The target is a bacterial L-rhamnose mutarotase.

Target sequence: MDSLRSGTRRGWALISLRKRPGRTCLRAMKTFSNKNNYERTTIMIRRAFTMRLKPGALAEYTRNHNEIWPELVEEIERSGIATITTFEQDPVLFLFSEITDEAAWDRLWHSEIHDRWAEVMGPFMEFREDGLVDFGELREIFRCETRAGEKG

Starting binder sequence: DEEVEEELEELLEEVEEVVEEVEALGDEEALEIAEELREDVLEYLREGQASRHSIRQLRMIIRKVKAEFGGEWTKKAARQARLGVRQFISRPYF

Predicted starting complex, target first:
């Protein structure tokens, strides 16, 4: 009664996943699909995280983002990331985003253009001793929307 | 597409070579390191990033380490390769 799956191209990935330890990097979230014509018909998801820079890397990190590749911006949009805002308290970066669904960042991070971007950015990033980037997910605990930004 | 498949097969062979050569050293810690390298590569490939560029970069990382250590997979070489691969595949930054 077992369904024996050989290591063919079609099935190898699913079978191999069962060996994986409890890695907690990024995981698939529930999917939300939103399209914003008006604020009333679309709900954006907010996602925020921290990253850490190597000492002295802030100026180059900032310059690279000010010169962000048009192809990367296209992929950001295609991934469903509507806004990215990054604040610094050197060496810590606080990134906030509004995204169309929980998988948006995973799509960007798994894209070929992001792999190339990561080759440029990696020299500026702090990595932990195990080789993984110093990254932290931020949990949203409060949000208040008012009419203060409405002008007519 | 055939070129991507050939590069993938070569990557997998190169990763398995690390495991086999390190296993022959008889050092269990070294073997664990090499096996973790293999797991990290396999997990990355399962997550759907099998682009020719990414596969080529992983191969270059492994080959550069092998060359730096005189063509031999020692415990230190395996550790260095695992670190380089992890830094390449650690994606959650921008």
């Amino acid at each position: 009664m077992d369904s024996l799956r050989s290591g063919t191209r079609r099935g190898w990935a699913l079978i191999s996943l069962r060996k994986r330890p409890g890695r907690t990097c990024l995981r698939a979230m529930k999917t939300f699909s939103n399209k914003n014509n008006y604020e009333r018909t679309t709900i954006m998801i907010r996602r925020a995280f921290t990253m850490r820079l190597k000492p002295g890397a802030l100026a180059e990190y900032t310059r690279n983002h000010n010169e962000i590749w048009p192809e990367l911006v296209e992929e950001i949009e295609r991934s469903g990331i509507a806004t990215i805002t990054t604040f610094e308290q050197d060496p810590v970066l606080f990134l906030f985003s509004e995204i169309t669904d929980e998988a948006a960042w995973d799509r960007l991070w798994h894209s070929e253009i992001h792999d190339r971007w990561a080759e440029v950015m990696g020299p500026f990033m702090e990595f932990r001793e195990d080789g993984l980037v110093d990254f932290g997910e931020l949990r949203e605990i409060f949000r208040c929307e008012t009419r203060a930004g409405e002008k007519g | 597409d055939e070129e991507v498949e050939e590069e993938l097969e070569e990557l997998l062979e190169e990763v398995e070579e690390v495991v086999e050569e390190v296993e022959a050293l008889g050092d269990e810690e070294a073997l664990e390191i090499a096996e973790e390298l293999r797991e990290d590569v396999l997990e990355y490939l399962r997550e759907g990033q099998a682009s020719r560029h990414s596969i080529r970069q992983l191969r270059m990382i492994i080959r550069k380490v092998k060359a730096e250590f005189g063509g031999e997979w020692t415990k230190k070489a395996a550790r260095q390769a695992r670190l380089g691969v992890r830094q390449f595949i650690s994606r959650p930054y921008f």

All structures and binding outcomes here are computed predictions, and none has been measured in an experiment.

## Mutant 1: L83→V, Q87→L, F94→Y

For binding to the target, L83→V, Q87→L and F94→Y together are predicted to be strongly detrimental. In the parent sequence, the best design so far, L83 and Q87 lie in the binder's fourth helix. L83 only grazes target E129 and G131, while Q87 rests against target F127 and G131. F94, the binder's last residue, sits among target H65, I68, I76, I84, L95 and W105, with its backbone hydrogen-bonded to H65.

Tyrosine adds a hydroxyl that may be hard to satisfy in this largely nonpolar pocket. The mutant has no reliable pose, however, and any of the changes could be responsible.

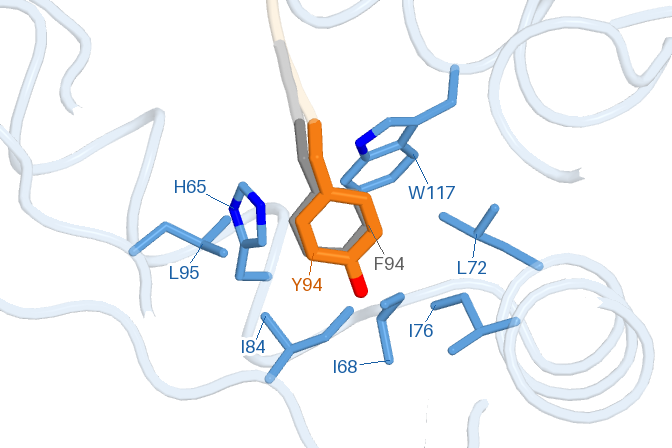
F94→Y near target H65, I68, I76 and L95, with the old side chain in gray, the new one in orange and target residues in blue. Only one of the repeated predictions is pictured each time, with dashes for its possible hydrogen bonds; the text counts only contacts that most of the models share.

## Mutant 2: E47→H, P92→I, Y93→T

Versus the parent sequence, the mutant with E47→H, P92→I and Y93→T is predicted to bind worse. The pose shifts. In the binder's second helix, H47 touches target H110 but lacks the hydrogen bond that E47 makes to it. In the C-terminal tail, I92 keeps proline's contacts with target W109 and F135 but loses V133.

Y93 fills a hydrophobic site formed by target M51, A118, M121, G122, M125, F127 and V133. Threonine preserves the backbone hydrogen bonds to target W109 and H114, yet packs only against A118. Emptying that site is the likeliest cost, though it is not tested alone.

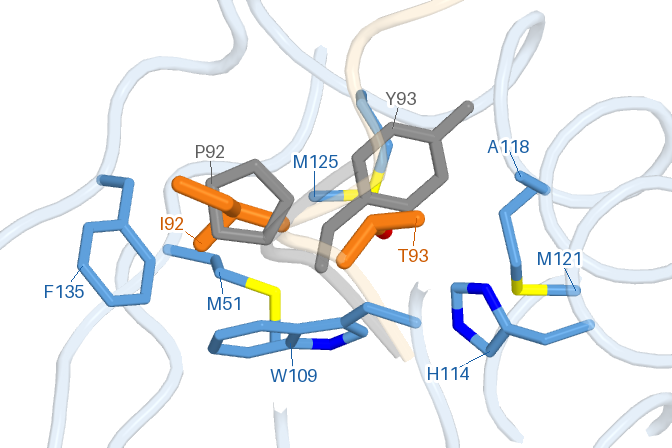
Y93→T and P92→I beside target M51, W109, A118, M121, M125 and F135.

## Mutant 3: E5→S, E39→K, Y93→F

The entry for E5→S, E39→K and Y93→F reads as essentially no change in predicted binding. Binder positions 5 and 39, in the first and second helices, make no lasting target contact before or after. F93 retains most of tyrosine's packing and its backbone hydrogen bonds, giving up the contact with target F127 and the hydrogen bond to the backbone of target A118. This suggests that the ring matters more than the hydroxyl.

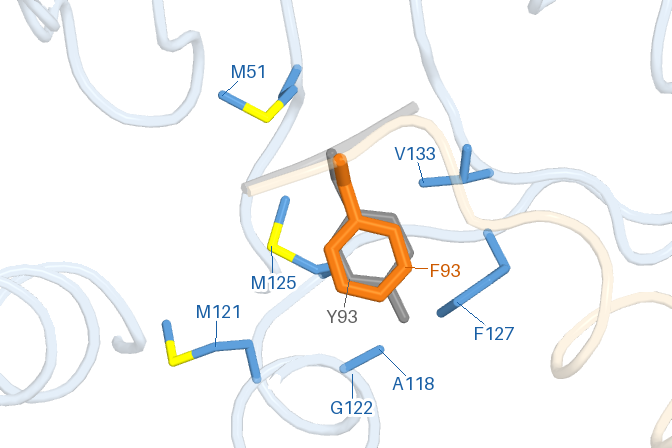
Y93→F among target M51, A118, M121, M125, F127 and V133.

## Mutant 4: H53→Y

With H53→Y, the modelled complex seems more loosely bound. H53, in the binder's third helix, lies against target R116 and E119 and hydrogen-bonds to E119. Tyrosine can also donate a hydrogen bond, but it is longer and may not fit this arrangement. The mutant cannot be placed with confidence, so that remains a guess, although the loss does belong to this single change.

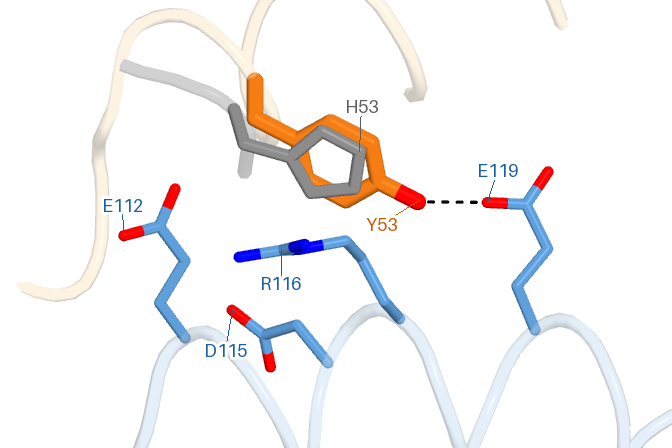
H53→Y next to target E112, D115, R116 and E119.

## Mutant 5: E47→R, Q87→K, F94→I

Once E47→R, Q87→K and F94→I are made, the binder is expected to grip the target more loosely than the parent sequence does. R47 reverses the charge of the binder's hydrogen-bond partner for target H110, K87 brings a charge next to target F127, and I94 offers the terminal pocket a smaller hydrophobic group. No dependable pose emerges, and the effects cannot be separated.

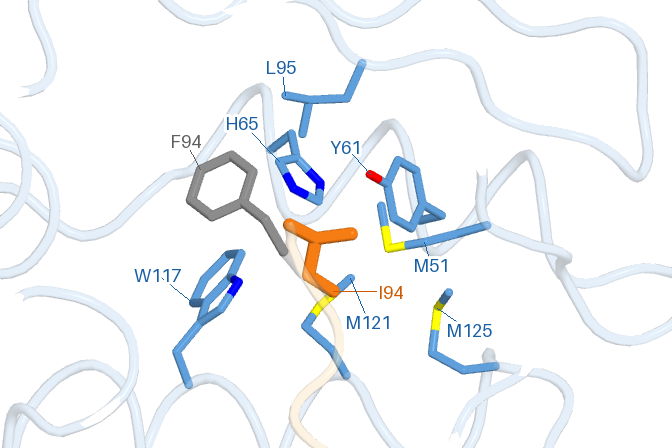
F94→I with target M51, Y61, H65, L95 and W117.

## Mutant 6: L45→R, E47→Q, Y93→W

The combination of L45→R, E47→Q and Y93→W is predicted to be detrimental to binding. L45, in the binder's second helix, has no stable target contact, and Q47 removes the charge beside target H110. Tryptophan's double ring may be too bulky for a site that accepts tyrosine and phenylalanine. With the binding mode uncertain, an effect of L45→R on the binder's own fold is also possible.

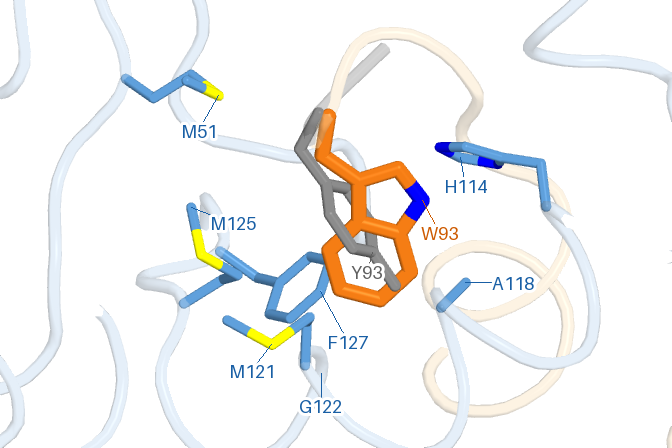
Y93→W near target M51, H114, A118, M121, M125 and F127.

## Mutant 7: L42→V

Compared with the parent sequence, L42→V binds about equally well in the prediction. Neither side chain at this position in the binder's second helix engages the target. Elsewhere, binder R86 gains contact with target L132 and binder S51 loses contact with target E112, with no evident net effect.

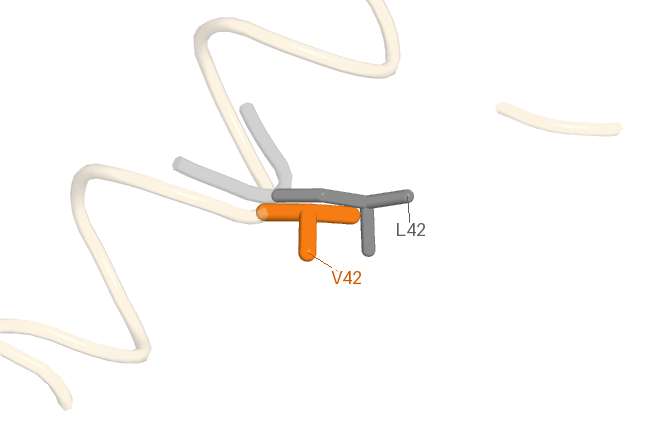
L42→V, with no target residue close enough to be drawn.

## Mutant 8: E43→K, R91→E, F94→D

E43→K, R91→E and F94→D register as a large predicted regression from the parent sequence. Binder E43 has no persistent target contact, whereas R91, in the tail, lies against target W109 and H110. E91 reverses that residue's charge, and D94 offers a carboxylate to a hydrophobic pocket, where shedding its water would be costly. Either could explain the result, but there is no trustworthy pose to check.

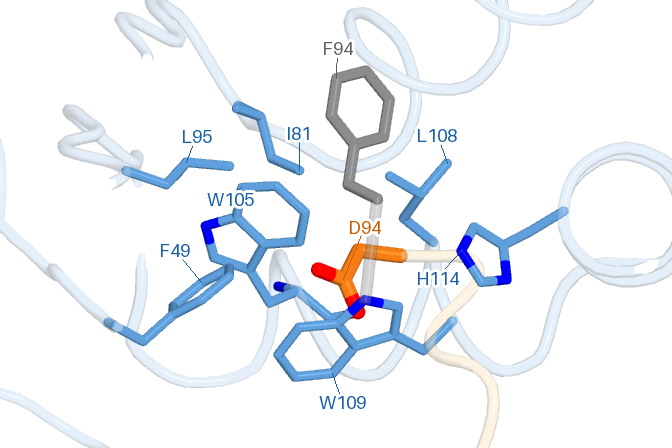
F94→D, with the mutant laid onto the earlier design's pose, near target L95, W105, L108 and W109.

## Mutant 9: P92→Y

With P92→Y, the complex is predicted to be more tightly bound. P92 touches target W109, V133 and F135. Y92 keeps W109 and trades the others for target W12. An aromatic ring suits tryptophan neighbours, and removing proline also frees the tail's backbone.

The pose shifts as well. Binder R91 now lies against target A118 and forms a salt bridge with D115, binder H53 moves from target R116 to D115, and binder R86 reaches target L132. Binder Q57 leaves target E119, and Y93 loses its backbone hydrogen bond to target W109. The gain may therefore come from the rearrangement as much as from the ring. This mutant becomes the parent sequence.

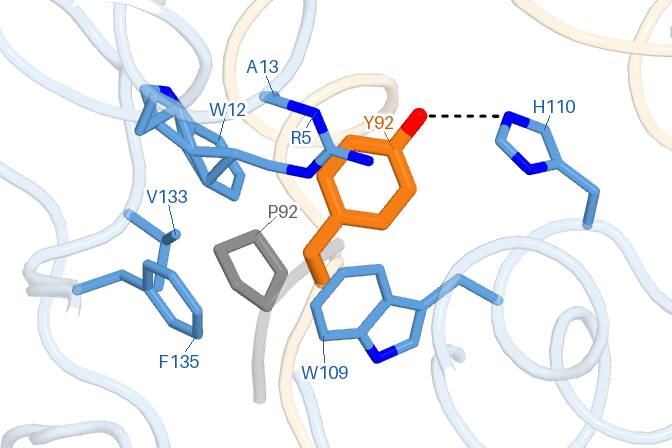
P92→Y among target W12, W109, V133 and F135.

## Mutant 10: R91→Y

Once R91→Y is made, the binder is expected to hold the target far more loosely than the parent sequence does. Y91 lies against target W109, but the salt bridge to target D115 and the contact with A118 are gone. Since this is the only change, it is good evidence that arginine matters here, probably because its long, positive side chain can pair with D115.

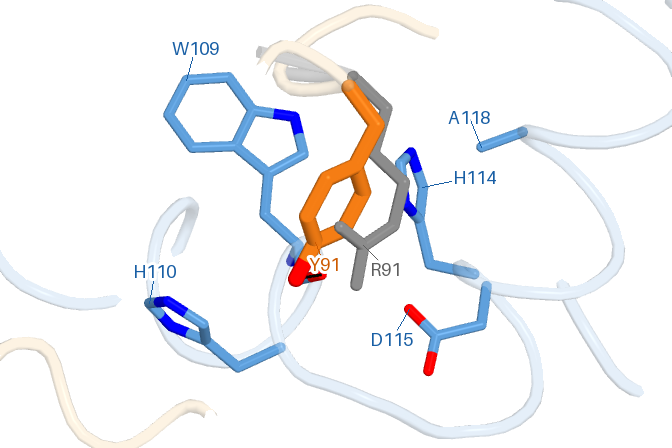
R91→Y beside target W109, H114, D115 and A118.

## Mutant 11: R86→L, R91→K, F94→N

For predicted binding, R86→L, R91→K and F94→N are strongly detrimental. R86, in the binder's fourth helix, hydrogen-bonds to the backbone of target D130 and lies along G131 and L132. A leucine side chain cannot make that bond. K91 keeps the positive charge but lacks arginine's broad guanidinium group, and N94 is small and polar for the terminal pocket. The pose is unresolved, leaving all of these as suspects.

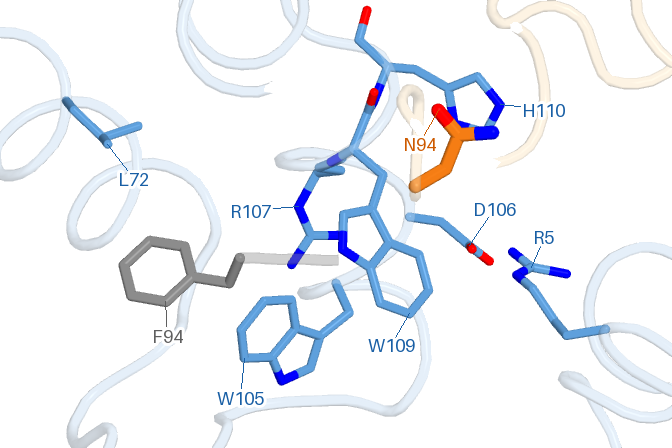
F94→N, with the mutant laid onto the earlier design's pose, near target L72, W105, W109 and H110.

## Mutant 12: R46→E, E47→Q, H53→Y

Against the parent sequence, the mutant with R46→E, E47→Q and H53→Y is predicted to bind better. Binder position 46, in the second helix, stays clear of the target, and Q47 drops the faint contacts of E47 with target R5 and H110. Y53, like H53, packs against target D115 and hydrogen-bonds to E119, while binder S54 loses its hydrogen bond to D115.

These contacts do not explain the gain. H53→Y alone is unfavorable in mutant 4, so its effect probably depends on context, whether the pose that comes with Y92 or the accompanying changes. All three changes pass into the parent sequence.

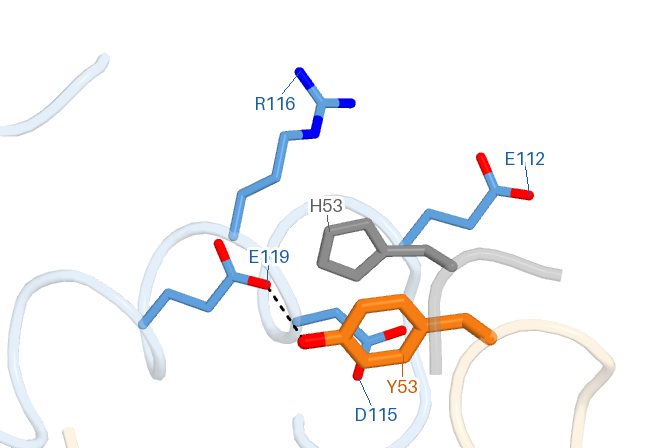
H53→Y with target E112, D115, R116 and E119.

## Mutant 13: E36→D, E43→D, Q80→M

The entry for E36→D, E43→D and Q80→M shows no real change in predicted binding. Binder positions 36 and 80, in the second and fourth helices, remain off the interface. D43 keeps glutamate's charge and merely brushes target T8 and W12, apparently too lightly to matter.

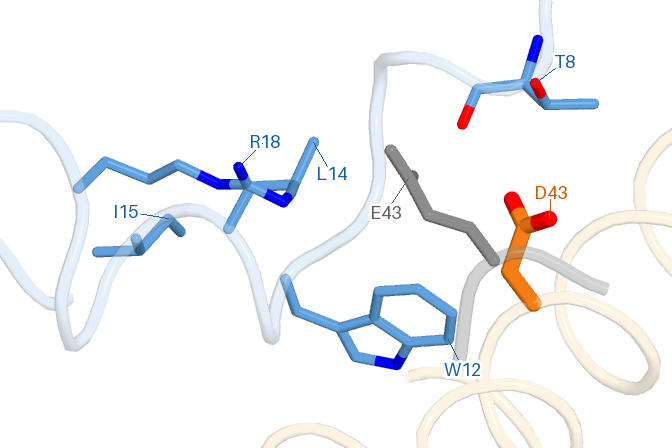
E43→D near target T8, W12, L14, I15 and R18.

## Mutant 14: E39→D, E43→D, E46→M

With E39→D, E43→D and E46→M, the computed complex seems about as tightly bound as before. All lie in the binder's second helix, and none has a steady target contact in the parent sequence. D39 now skims target R9, D43 skims target W12, and M46 stays away. The tolerance of methionine suggests that a negative charge at 46 is not required.

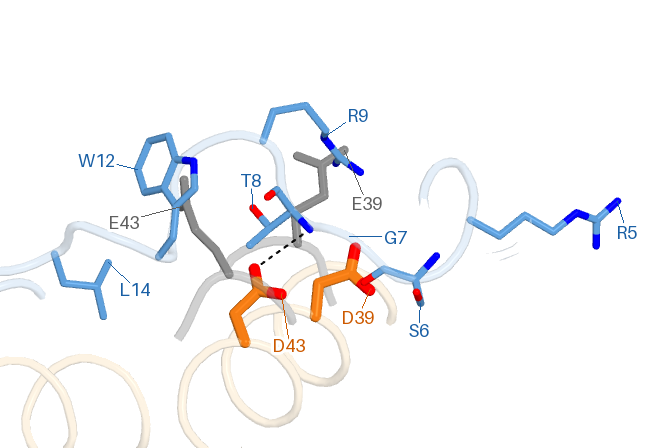
E43→D and E39→D beside target R5, T8, R9 and W12.

## Mutant 15: E43→F, Q87→D, R91→K

Once E43→F, Q87→D and R91→K are made, the predicted grip is far looser than that of the parent sequence. F43 puts a large hydrophobic group at the binder's periphery. Binder Q87 packs against target F127 and G131, with a backbone-to-backbone hydrogen bond to G131, and aspartate would bring a negative charge near target E129 and D130. K91 again replaces the arginine paired with target D115. No convincing pose is found, and although both mutants carrying K91 fare badly, neither isolates it.

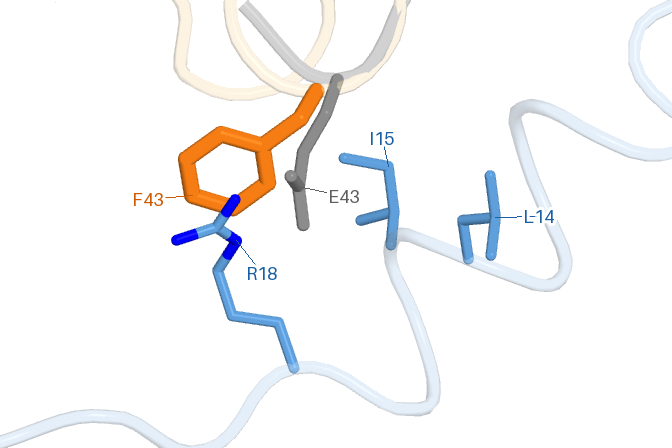
E43→F, with the mutant laid onto the earlier design's pose, near target L14, I15 and R18.

## Mutant 16: E36→D, E43→D, F94→I

For binding to the target, E36→D, E43→D and F94→I are predicted to be roughly neutral. Binder D36 makes no lasting contact, and D43 settles against target W12. I94 keeps the packing with target I76 and W105 and the backbone hydrogen bond to H65, and adds one to Y61. It no longer packs against target H65, I68, L72, I84 or L95, and binder Y93 loses its hydrogen bond to target A118.

The pocket thus appears to accept a smaller hydrophobic residue here, possibly helped by the new contacts. The loss in mutant 5 may come from its other changes or its different parent sequence.

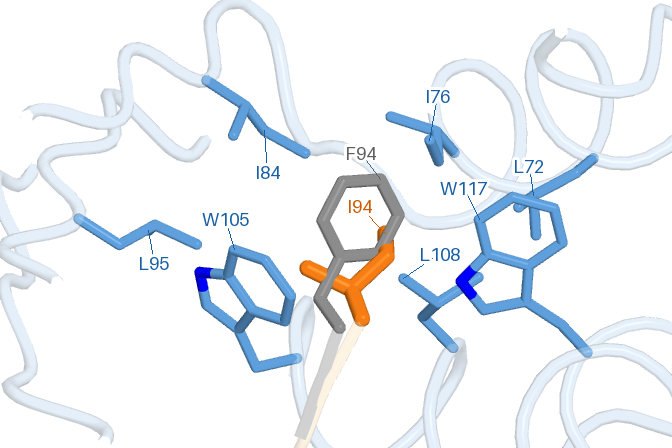
F94→I among target L72, I76, I84, L95 and W105.

## The final design

The best design is mutant 12, which carries R46→E, E47→Q, H53→Y and P92→Y. It is predicted to bind far better than the starting binder, with a confidently modelled interface.

Final binder sequence: DEEVEEELEELLEEVEEVVEEVEALGDEEALEIAEELREDVLEYLEQGQASRYSIRQLRMIIRKVKAEFGGEWTKKAARQARLGVRQFISRYYF

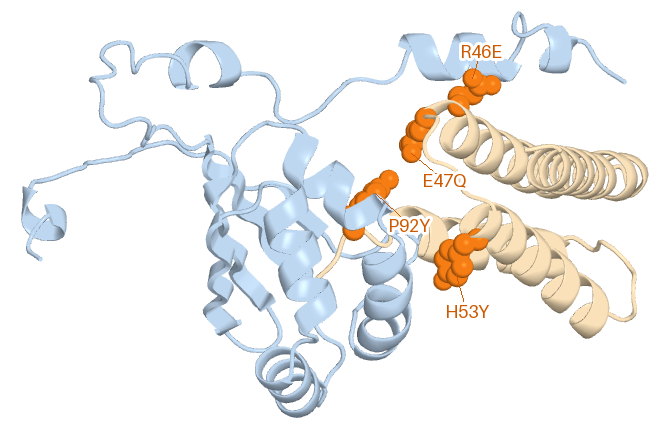
The whole final complex, with the target in pale blue, the binder in pale orange and side chains that differ from the start as orange spheres.

## What this target wants

The predictions favor an interface centered on binder residues 91 to 94. They favor arginine at 91, paired with target D115, and tyrosine over proline at 92, against target W109. Position 93 suits a single aromatic ring, tyrosine or phenylalanine, among target A118, M121, M125 and V133. Position 94 suits a nonpolar side chain, phenylalanine or, in the final background, isoleucine, near target I76 and W105, with its backbone bonded to target H65.

Binder R86, Q87 and S90 support the tail along target residues 130 to 133, and Q49 rests on target H110. Tyrosine at binder position 53 hydrogen-bonds to target E119, but is favored only alongside the other retained changes. The tested changes at peripheral binder positions 5, 36, 39, 42 and 80 make little difference, as does aspartate at 43.

The clearest thing to avoid is replacing R91. The predictions also disfavor threonine or tryptophan at 93, hydroxyl-bearing, polar or charged side chains at 94, and substitutions at 86 or 87, although those warnings all rest on mutants with several changes at once.